The starting design was a nanobody modelled against a largely helical surface of an XRE-family transcriptional regulator from Bacillota, whose sequence here may cover only one domain. All structures were computed, and every statement about binding rests on an assessment of those modelled interfaces, not on measurement.

Target: MLFRMRKLREKKKMTQSNVADAMGVTLRQYQRYEHGEQALSIEGWIFLADLYDVSLDYLVGRSDDPTRYGASAPEKEGPALEHSGL

Starting nanobody: QVQLVESGGGLVQAGGSLRLSCAASGFISGFALYAWYRQAPGKEREWVAAIITRTGNTKYADSVKGRFTISRDNAKNTVYLQMNSLKPEDTAVYYCYVLGDDSYWGQGTQVTVSA

This is the structural model for those sequences.
């Protein structure tokens, strides 16, 4: 399964340290997850999918559709003239 | 210039409660997450809890599950930590953390839990 962890982190312009700090793991532990050397828990995967604002299936490479399950609208950052802090 | 200001710390008896707040001033592009950390004297900094700004999804350290609740008010750019059933082991400086286009740290607020 092709994991999109690195690609999505870089798209959000986050460093590995940023995400490690957000999740409460060491940088080394995060690197193991991102390199596929250790599996996250289910809760960890869902947390990352939410952090990156994508579906879990997209994050783990099962789907090419990044839309989160239950999403009702396009991303809130779409129009250039509108910005939301949600 | 982004600043994070924690408040709500203090001295409390074991079994008591405190509510911490952290207000962000300034604009944070790509605002994704709040977290709380703590550091006791002579100890490593310890992650406590995090909340995703968009979804409200939370994650907690095992040491605080069931006692602490993280929440946020997106309209006020504020994160809260409700701390119940406090123990002397919870004594630390508590720091808020914000992740957006960059990472931001607060100055900390002291929490002291007496036996």
């Amino acid at each position: 399964m092709l994991f999109r962890m690195r690609k999505l982190r870089e798209k959000k312009k986050m460093t590995q340290s940023n995400v490690a700090d957000a999740m409460g793991v060491t940088l080394r532990q995060y690197q193991r997850y991102e390199h596929g050397e250790q599996a996250l828990s289910i809760e960890g995967w869902i947390f990352l999918a939410d952090l990156y604002d994508v579906s879990l299936d997209y994050l783990v490479g099962r789907s090419d559709d990044p839309t989160r399950y239950g999403a009702s609208a396009p991303e809130k950052e779409g129009p250039a003239l509108e910005h939301s802090g949600l | 210039q982004v600043q994070l200001v924690e408040s709500g710390g203090g001295l409390v008896q074991a079994g008591g409660s405190l509510r911490l707040s952290c207000a962000a001033s300034g604009f944070i592009s790509g605002f994704a997450l709040y977290a709380w950390y703590r550091q006791a004297p002579g100890k490593e900094r310890e992650w406590v809890a995090a909340i995703i700004t968009r979804t409200g999804n939370t994650k907690y350290a095992d040491s605080v599950k069931g006692r602490f609740t993280i929440s946020r008010d997106n309209a006020k750019n504020t994160v809260y930590l409700q701390m119940n059933s406090l123990k002397p082991e919870d004594t630390a400086v508590y720091y808020c953390y914000v992740l957006g286009d960059d990472s931001y740290w607060g100055q900390g607020t002291q929490v002291t839990v007496s036996a």

Numbering is sequential along each chain, with no antibody scheme applied. The binder's CDR2 lay over target F47, D50, L51 and D53, while L33 of CDR1 rested on target A22, F47 and L51. Framework residues Y37 and W47 met the target stretch from D21 to G24, and CDR3 reached target M14, N18 and D21. Each step made one binder edit to the incumbent, the best design up to that point, and was compared with it.

The first edit, A32L in CDR1, was predicted to weaken binding. Alanine had only grazed target M14 and L51, whereas leucine packed against both. Added hydrophobic contact is often helpful, so the contacts alone did not explain the loss.

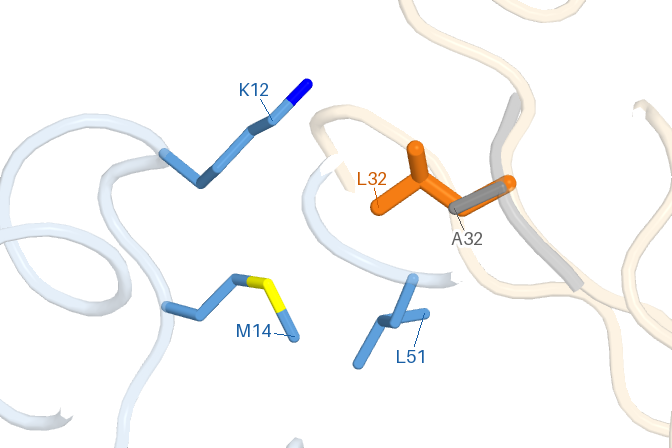
A32L is shown near target K12, M14 and L51, with the old side chain gray, the new one orange and target residues blue. Only one of the repeated predictions is pictured each time, with dashes for its possible hydrogen bonds; the text goes by what most predictions agree on, which may be fewer bonds.

Y97T, in CDR3, made the design far less likely to bind, by the model. The tyrosine had lain against target D21 and hydrogen-bonded to the backbone of N18, and the variant could not be placed reliably. Threonine keeps a hydroxyl but probably lacks the reach to replace the ring.

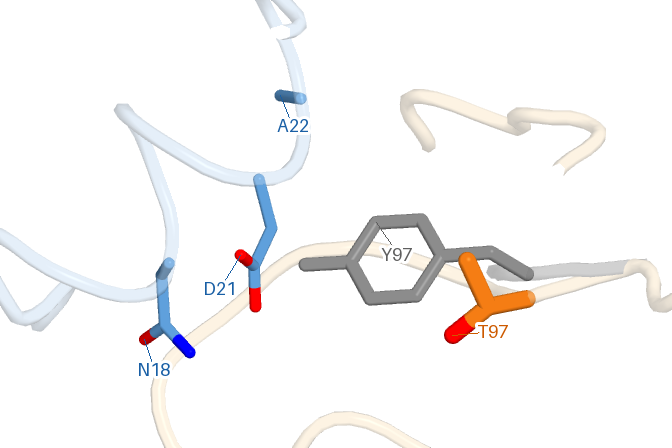
The Y97T variant is laid onto the earlier pose, beside target N18, D21 and A22.

Nearby, L99Y was predicted to destabilize the complex severely. Leucine had packed against target M14 and N18, but with tyrosine the model found no dependable binding arrangement. A longer, rigid ring with a polar tip may have been hard to accommodate there.

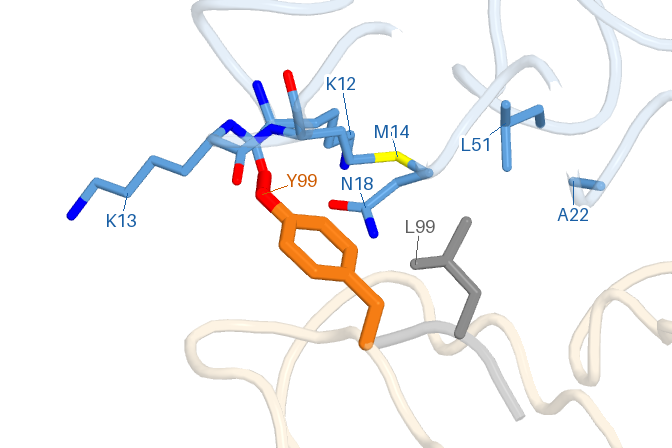
L99Y is shown with target residues including M14, N18, A22 and L51.

In CDR2, I52L was computed to be highly unfavorable. Isoleucine had nestled against target F47, D50 and L51, and the variant's placement was uncertain. The two side chains are isomers that branch at different carbons, suggesting that shape mattered here as well as hydrophobicity.

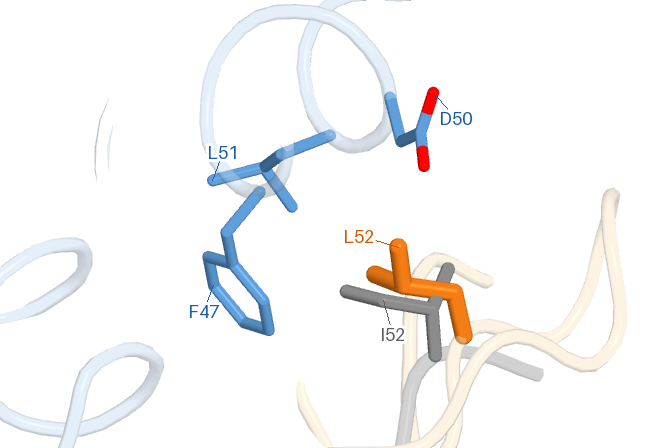
I52L is shown beside target F47, D50 and L51.

The reverse exchange in CDR1, L33I, was predicted to be deleterious. Isoleucine retained leucine's contacts with target A22, F47 and L51, and binder Y97 gained packing against A22. Nothing in these contacts accounted for the decline.

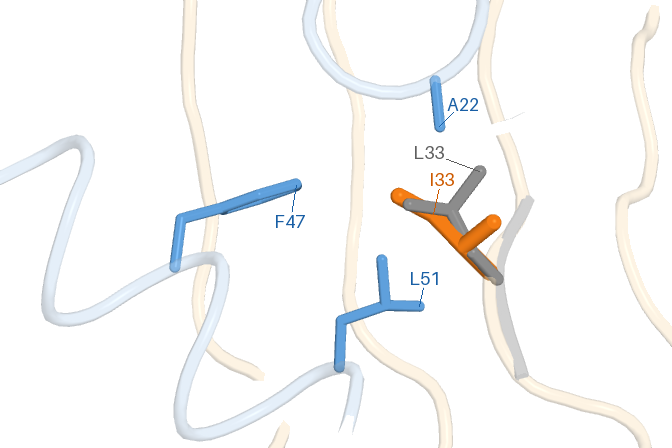
L33I is shown beside target A22, F47 and L51.

R54N, in CDR2, left predicted binding about the same. Arginine had packed against target D53 and formed a salt bridge with it, but also lay near the like charge of target R68. Asparagine made no lasting contact, so the lost attraction and relieved repulsion may have roughly cancelled. R54 was kept.

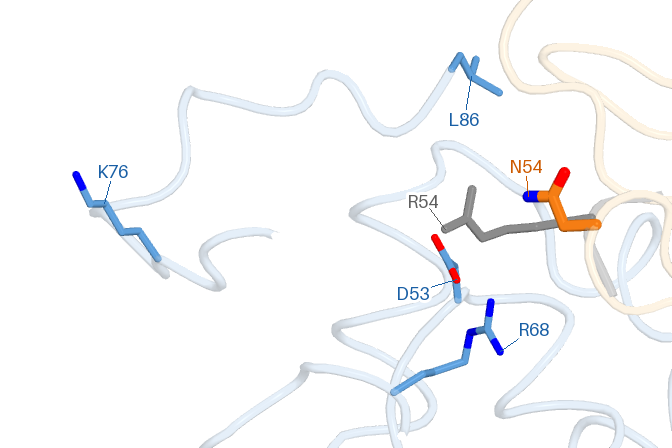
R54N is shown with target residues including D53 and R68.

With S103D in CDR3, the design was predicted to bind far more weakly. Serine had only brushed target N18, yet the aspartate variant had no trustworthy pose. So light a contact explained little, although a new negative charge near the helix bearing target D21 could have been repulsive.

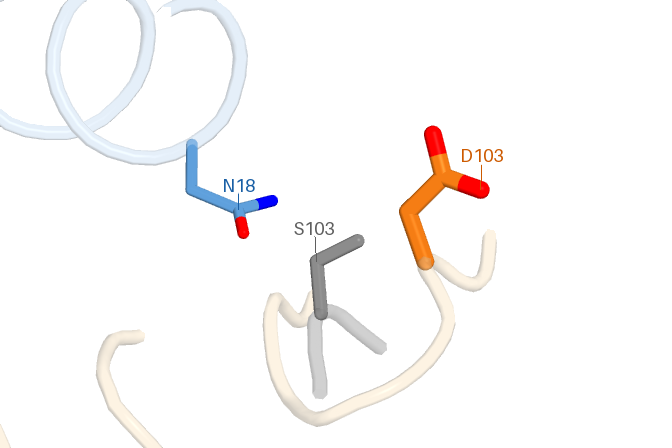
S103D is shown beside target N18.

A further CDR1 edit, L33V, was predicted to stabilize the complex. Valine kept the packing against target A22 and F47 but gave up L51. Elsewhere, binder R54 gained a hydrogen bond to the backbone of target D50, and Y97 gained contact with A22. Isoleucine had shared both valine's branching and that Y97 contact, so valine's smaller size was the likelier advantage, perhaps letting the surfaces settle together. The L33V design became the incumbent.

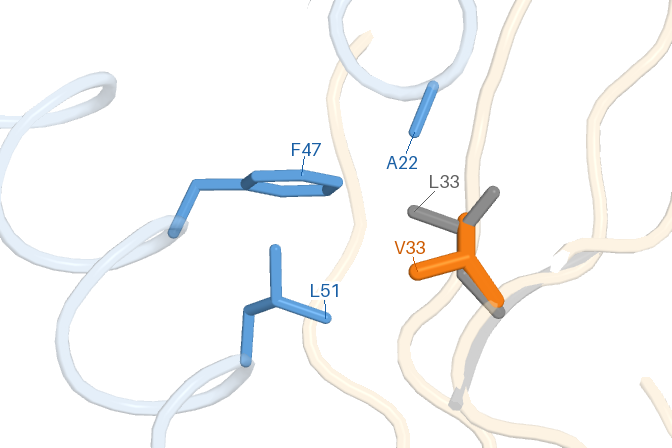
L33V is shown beside target A22, F47 and L51, with the old binder laid onto the new pose.

N57D, in CDR2, was computed to be unfavorable. Asparagine had hydrogen-bonded to target D50, whereas aspartate set a negative charge beside that acidic residue. Repulsion probably outweighed a new hydrogen bond between binder S103 and target N18.

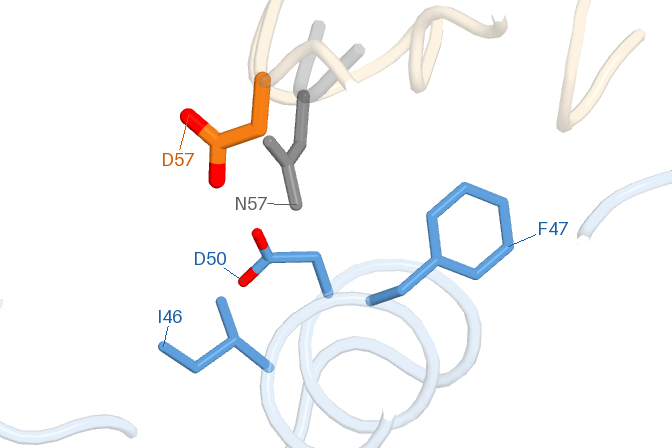
N57D is shown beside target I46, F47 and D50.

At the end of CDR1, A35S was predicted to be strongly deleterious. Alanine had lightly touched target A22, and serine formed a hydrogen bond to its backbone. However, binder W47 lost its own bond to that backbone, and R54 lost its bond to the backbone of target D50. The hydroxyl may have competed with W47 and disturbed the fit.

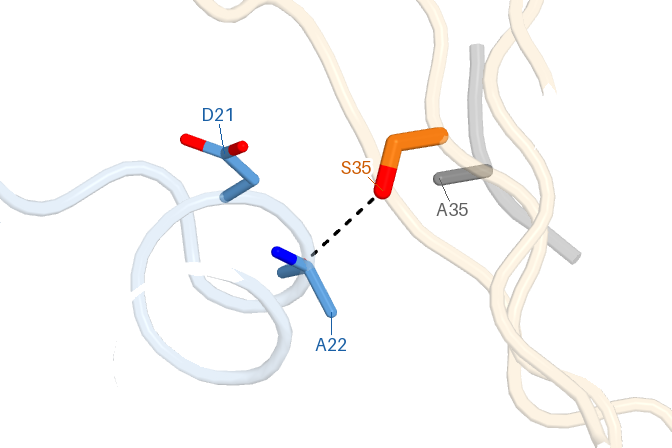
A35S is shown beside target D21 and A22.

The CDR2 edit K59R was predicted to be neutral. Lysine had packed against target F47; arginine did so too, while also contacting M23 and hydrogen-bonding to its backbone. The extra contacts brought no evident advantage, and the incumbent stood.

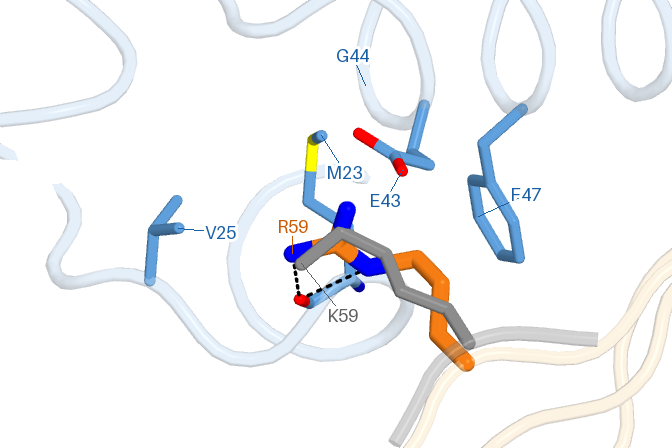
K59R is shown with target residues including M23, E43 and F47.

A35V left the design about as likely to bind, by the model. Valine skimmed target D21 as well as A22. Binder Y37 shifted its hydrogen bond from the backbone of D21 to the side chain, and W47 shifted from the backbone of A22 to that of D21. Binder K59 gained target M23, while V33 lost F47. The interface apparently absorbed a modest nonpolar addition by rearranging, and the edit was not kept.

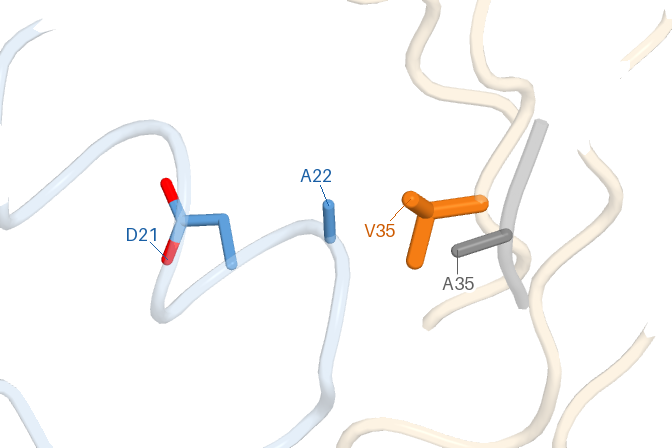
A35V is shown beside target D21 and A22.

At the same position, A35W was predicted to destabilize the complex greatly. Where alanine had just reached target A22, tryptophan left the model without a reliable pose. Its large ring system probably exceeded the space that had sufficed for valine.

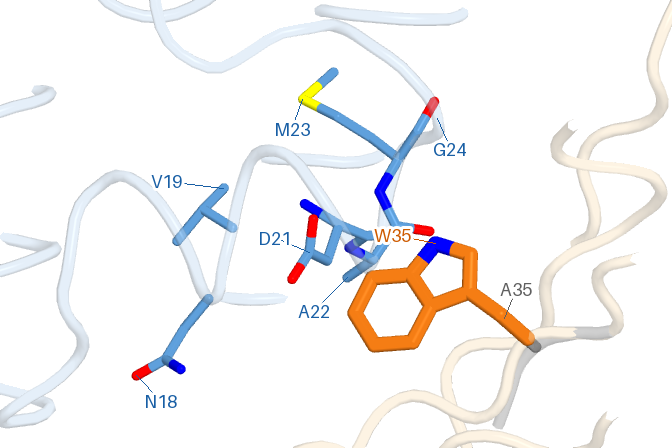
The A35W variant is laid onto the earlier pose, near target residues including D21, A22 and M23.

The design carrying N57L in CDR2 was predicted to bind more tightly. Leucine gave up asparagine's hydrogen bond to target D50 and instead packed against I46, F47 and D50. Covering this partly hydrophobic helix face was probably worth more than the polar bond, and leucine carried none of the charge that had set aspartate against D50. This design, containing both L33V and N57L, became the incumbent.

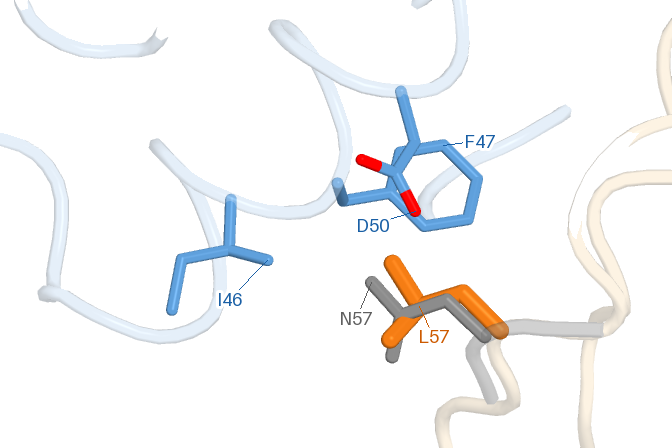
N57L is shown beside target I46, F47 and D50.

D101S, in CDR3, had no clear effect on predicted binding. Aspartate had made no consistent target contact, and serine only grazed target K13, as might be expected of a peripheral position. The incumbent was retained.

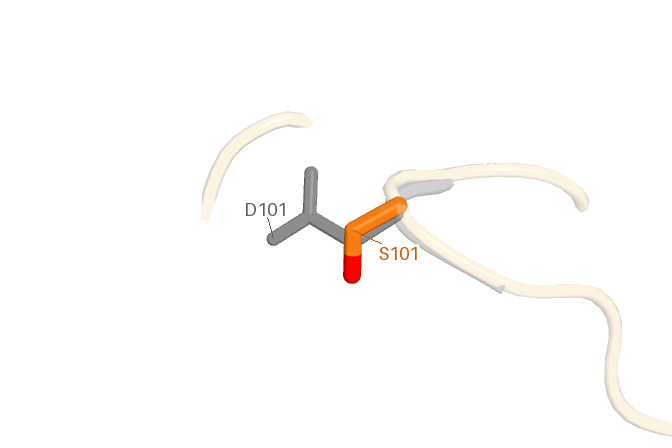
D101S is shown, with no target residue close enough to be drawn.

The adjacent edit D102G was also predicted to be neutral and was not carried forward. Neither aspartate nor glycine held a contact with the target, so the charge and side chain appeared dispensable.

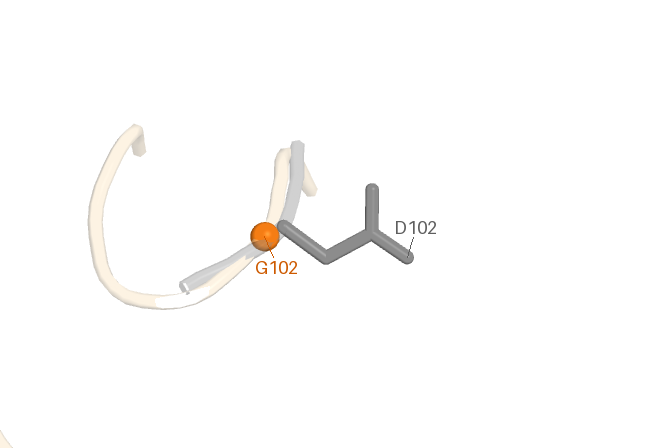
D102G is shown, with no target residue near enough to appear.

In CDR2, K59S left the computed stability of the complex essentially unchanged. In the incumbent, lysine hydrogen-bonded to the backbone of target M23 and packed against E43 and F47. Serine maintained none of these contacts, suggesting that they contributed little overall. Lysine was kept.

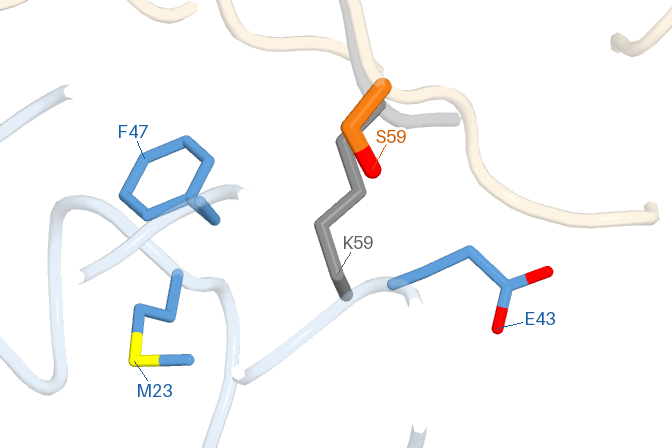
K59S is shown beside target M23, E43 and F47.

K59L was computed to be very unfavorable. Leucine preserved the packing against target E43 and F47 but lost the hydrogen bond to M23. That loss could not explain the outcome, since serine had also lacked the bond. A branched, nonpolar side chain may have fitted poorly beside the charged E43, where lysine, arginine and serine were all tolerated.

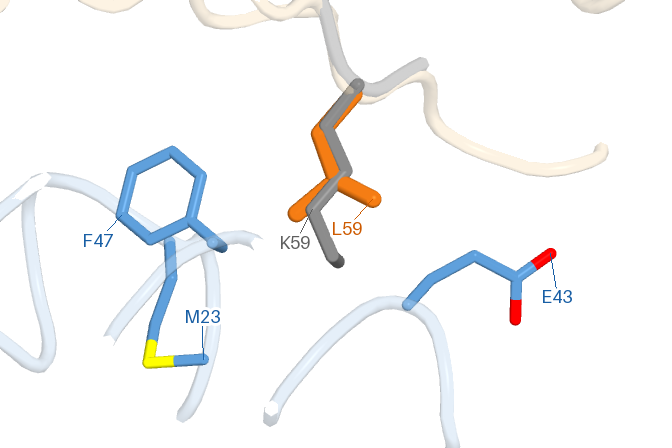
K59L is shown beside target M23, E43 and F47.

The best design overall carried L33V and N57L. It was predicted to bind more tightly than the starting nanobody, and its interface was modelled with confidence.

Final nanobody: QVQLVESGGGLVQAGGSLRLSCAASGFISGFAVYAWYRQAPGKEREWVAAIITRTGLTKYADSVKGRFTISRDNAKNTVYLQMNSLKPEDTAVYYCYVLGDDSYWGQGTQVTVSA

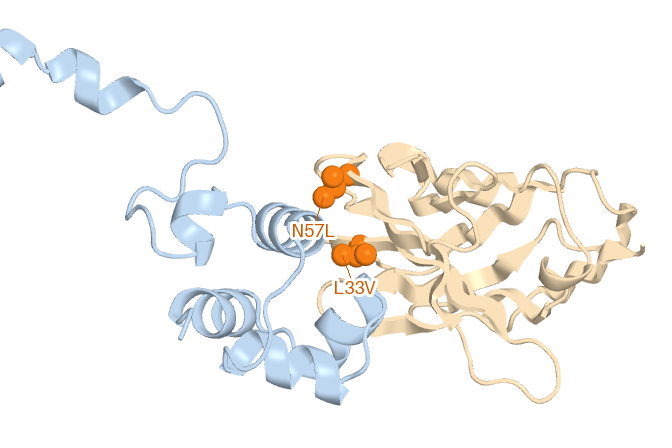
The whole final complex is shown with the target pale blue, the binder pale orange and the side chains that differ from the start as orange spheres.

The predictions favored a binder that covered two neighboring helical patches on this target. On the patch formed by target I46, F47, D50 and L51, they favored isoleucine at binder position 52 and hydrophobic leucine at 57, accompanied by packing from A50 and a hydrogen bond from T55. On the patch from target N18 to G24, they favored the long aromatic Y97, aliphatic L99 reaching to target M14, and small V33, which finally rested only on A22. Framework Y37 and W47 supplied backbone hydrogen bonds there and W105 packed on D21, although these residues were never varied.

Binder position 35 was best kept small and nonpolar, and position 59 accepted basic or small polar side chains, while 54, 101 and 102 tolerated the edits tried. The predictions disfavored negative charge at 57 and 103, added bulk at 32 and 99, serine or tryptophan at 35, shortening at 97, and leucine at 52 or 59. Throughout, side-chain fit appeared to matter more to predicted binding than simply adding contacts.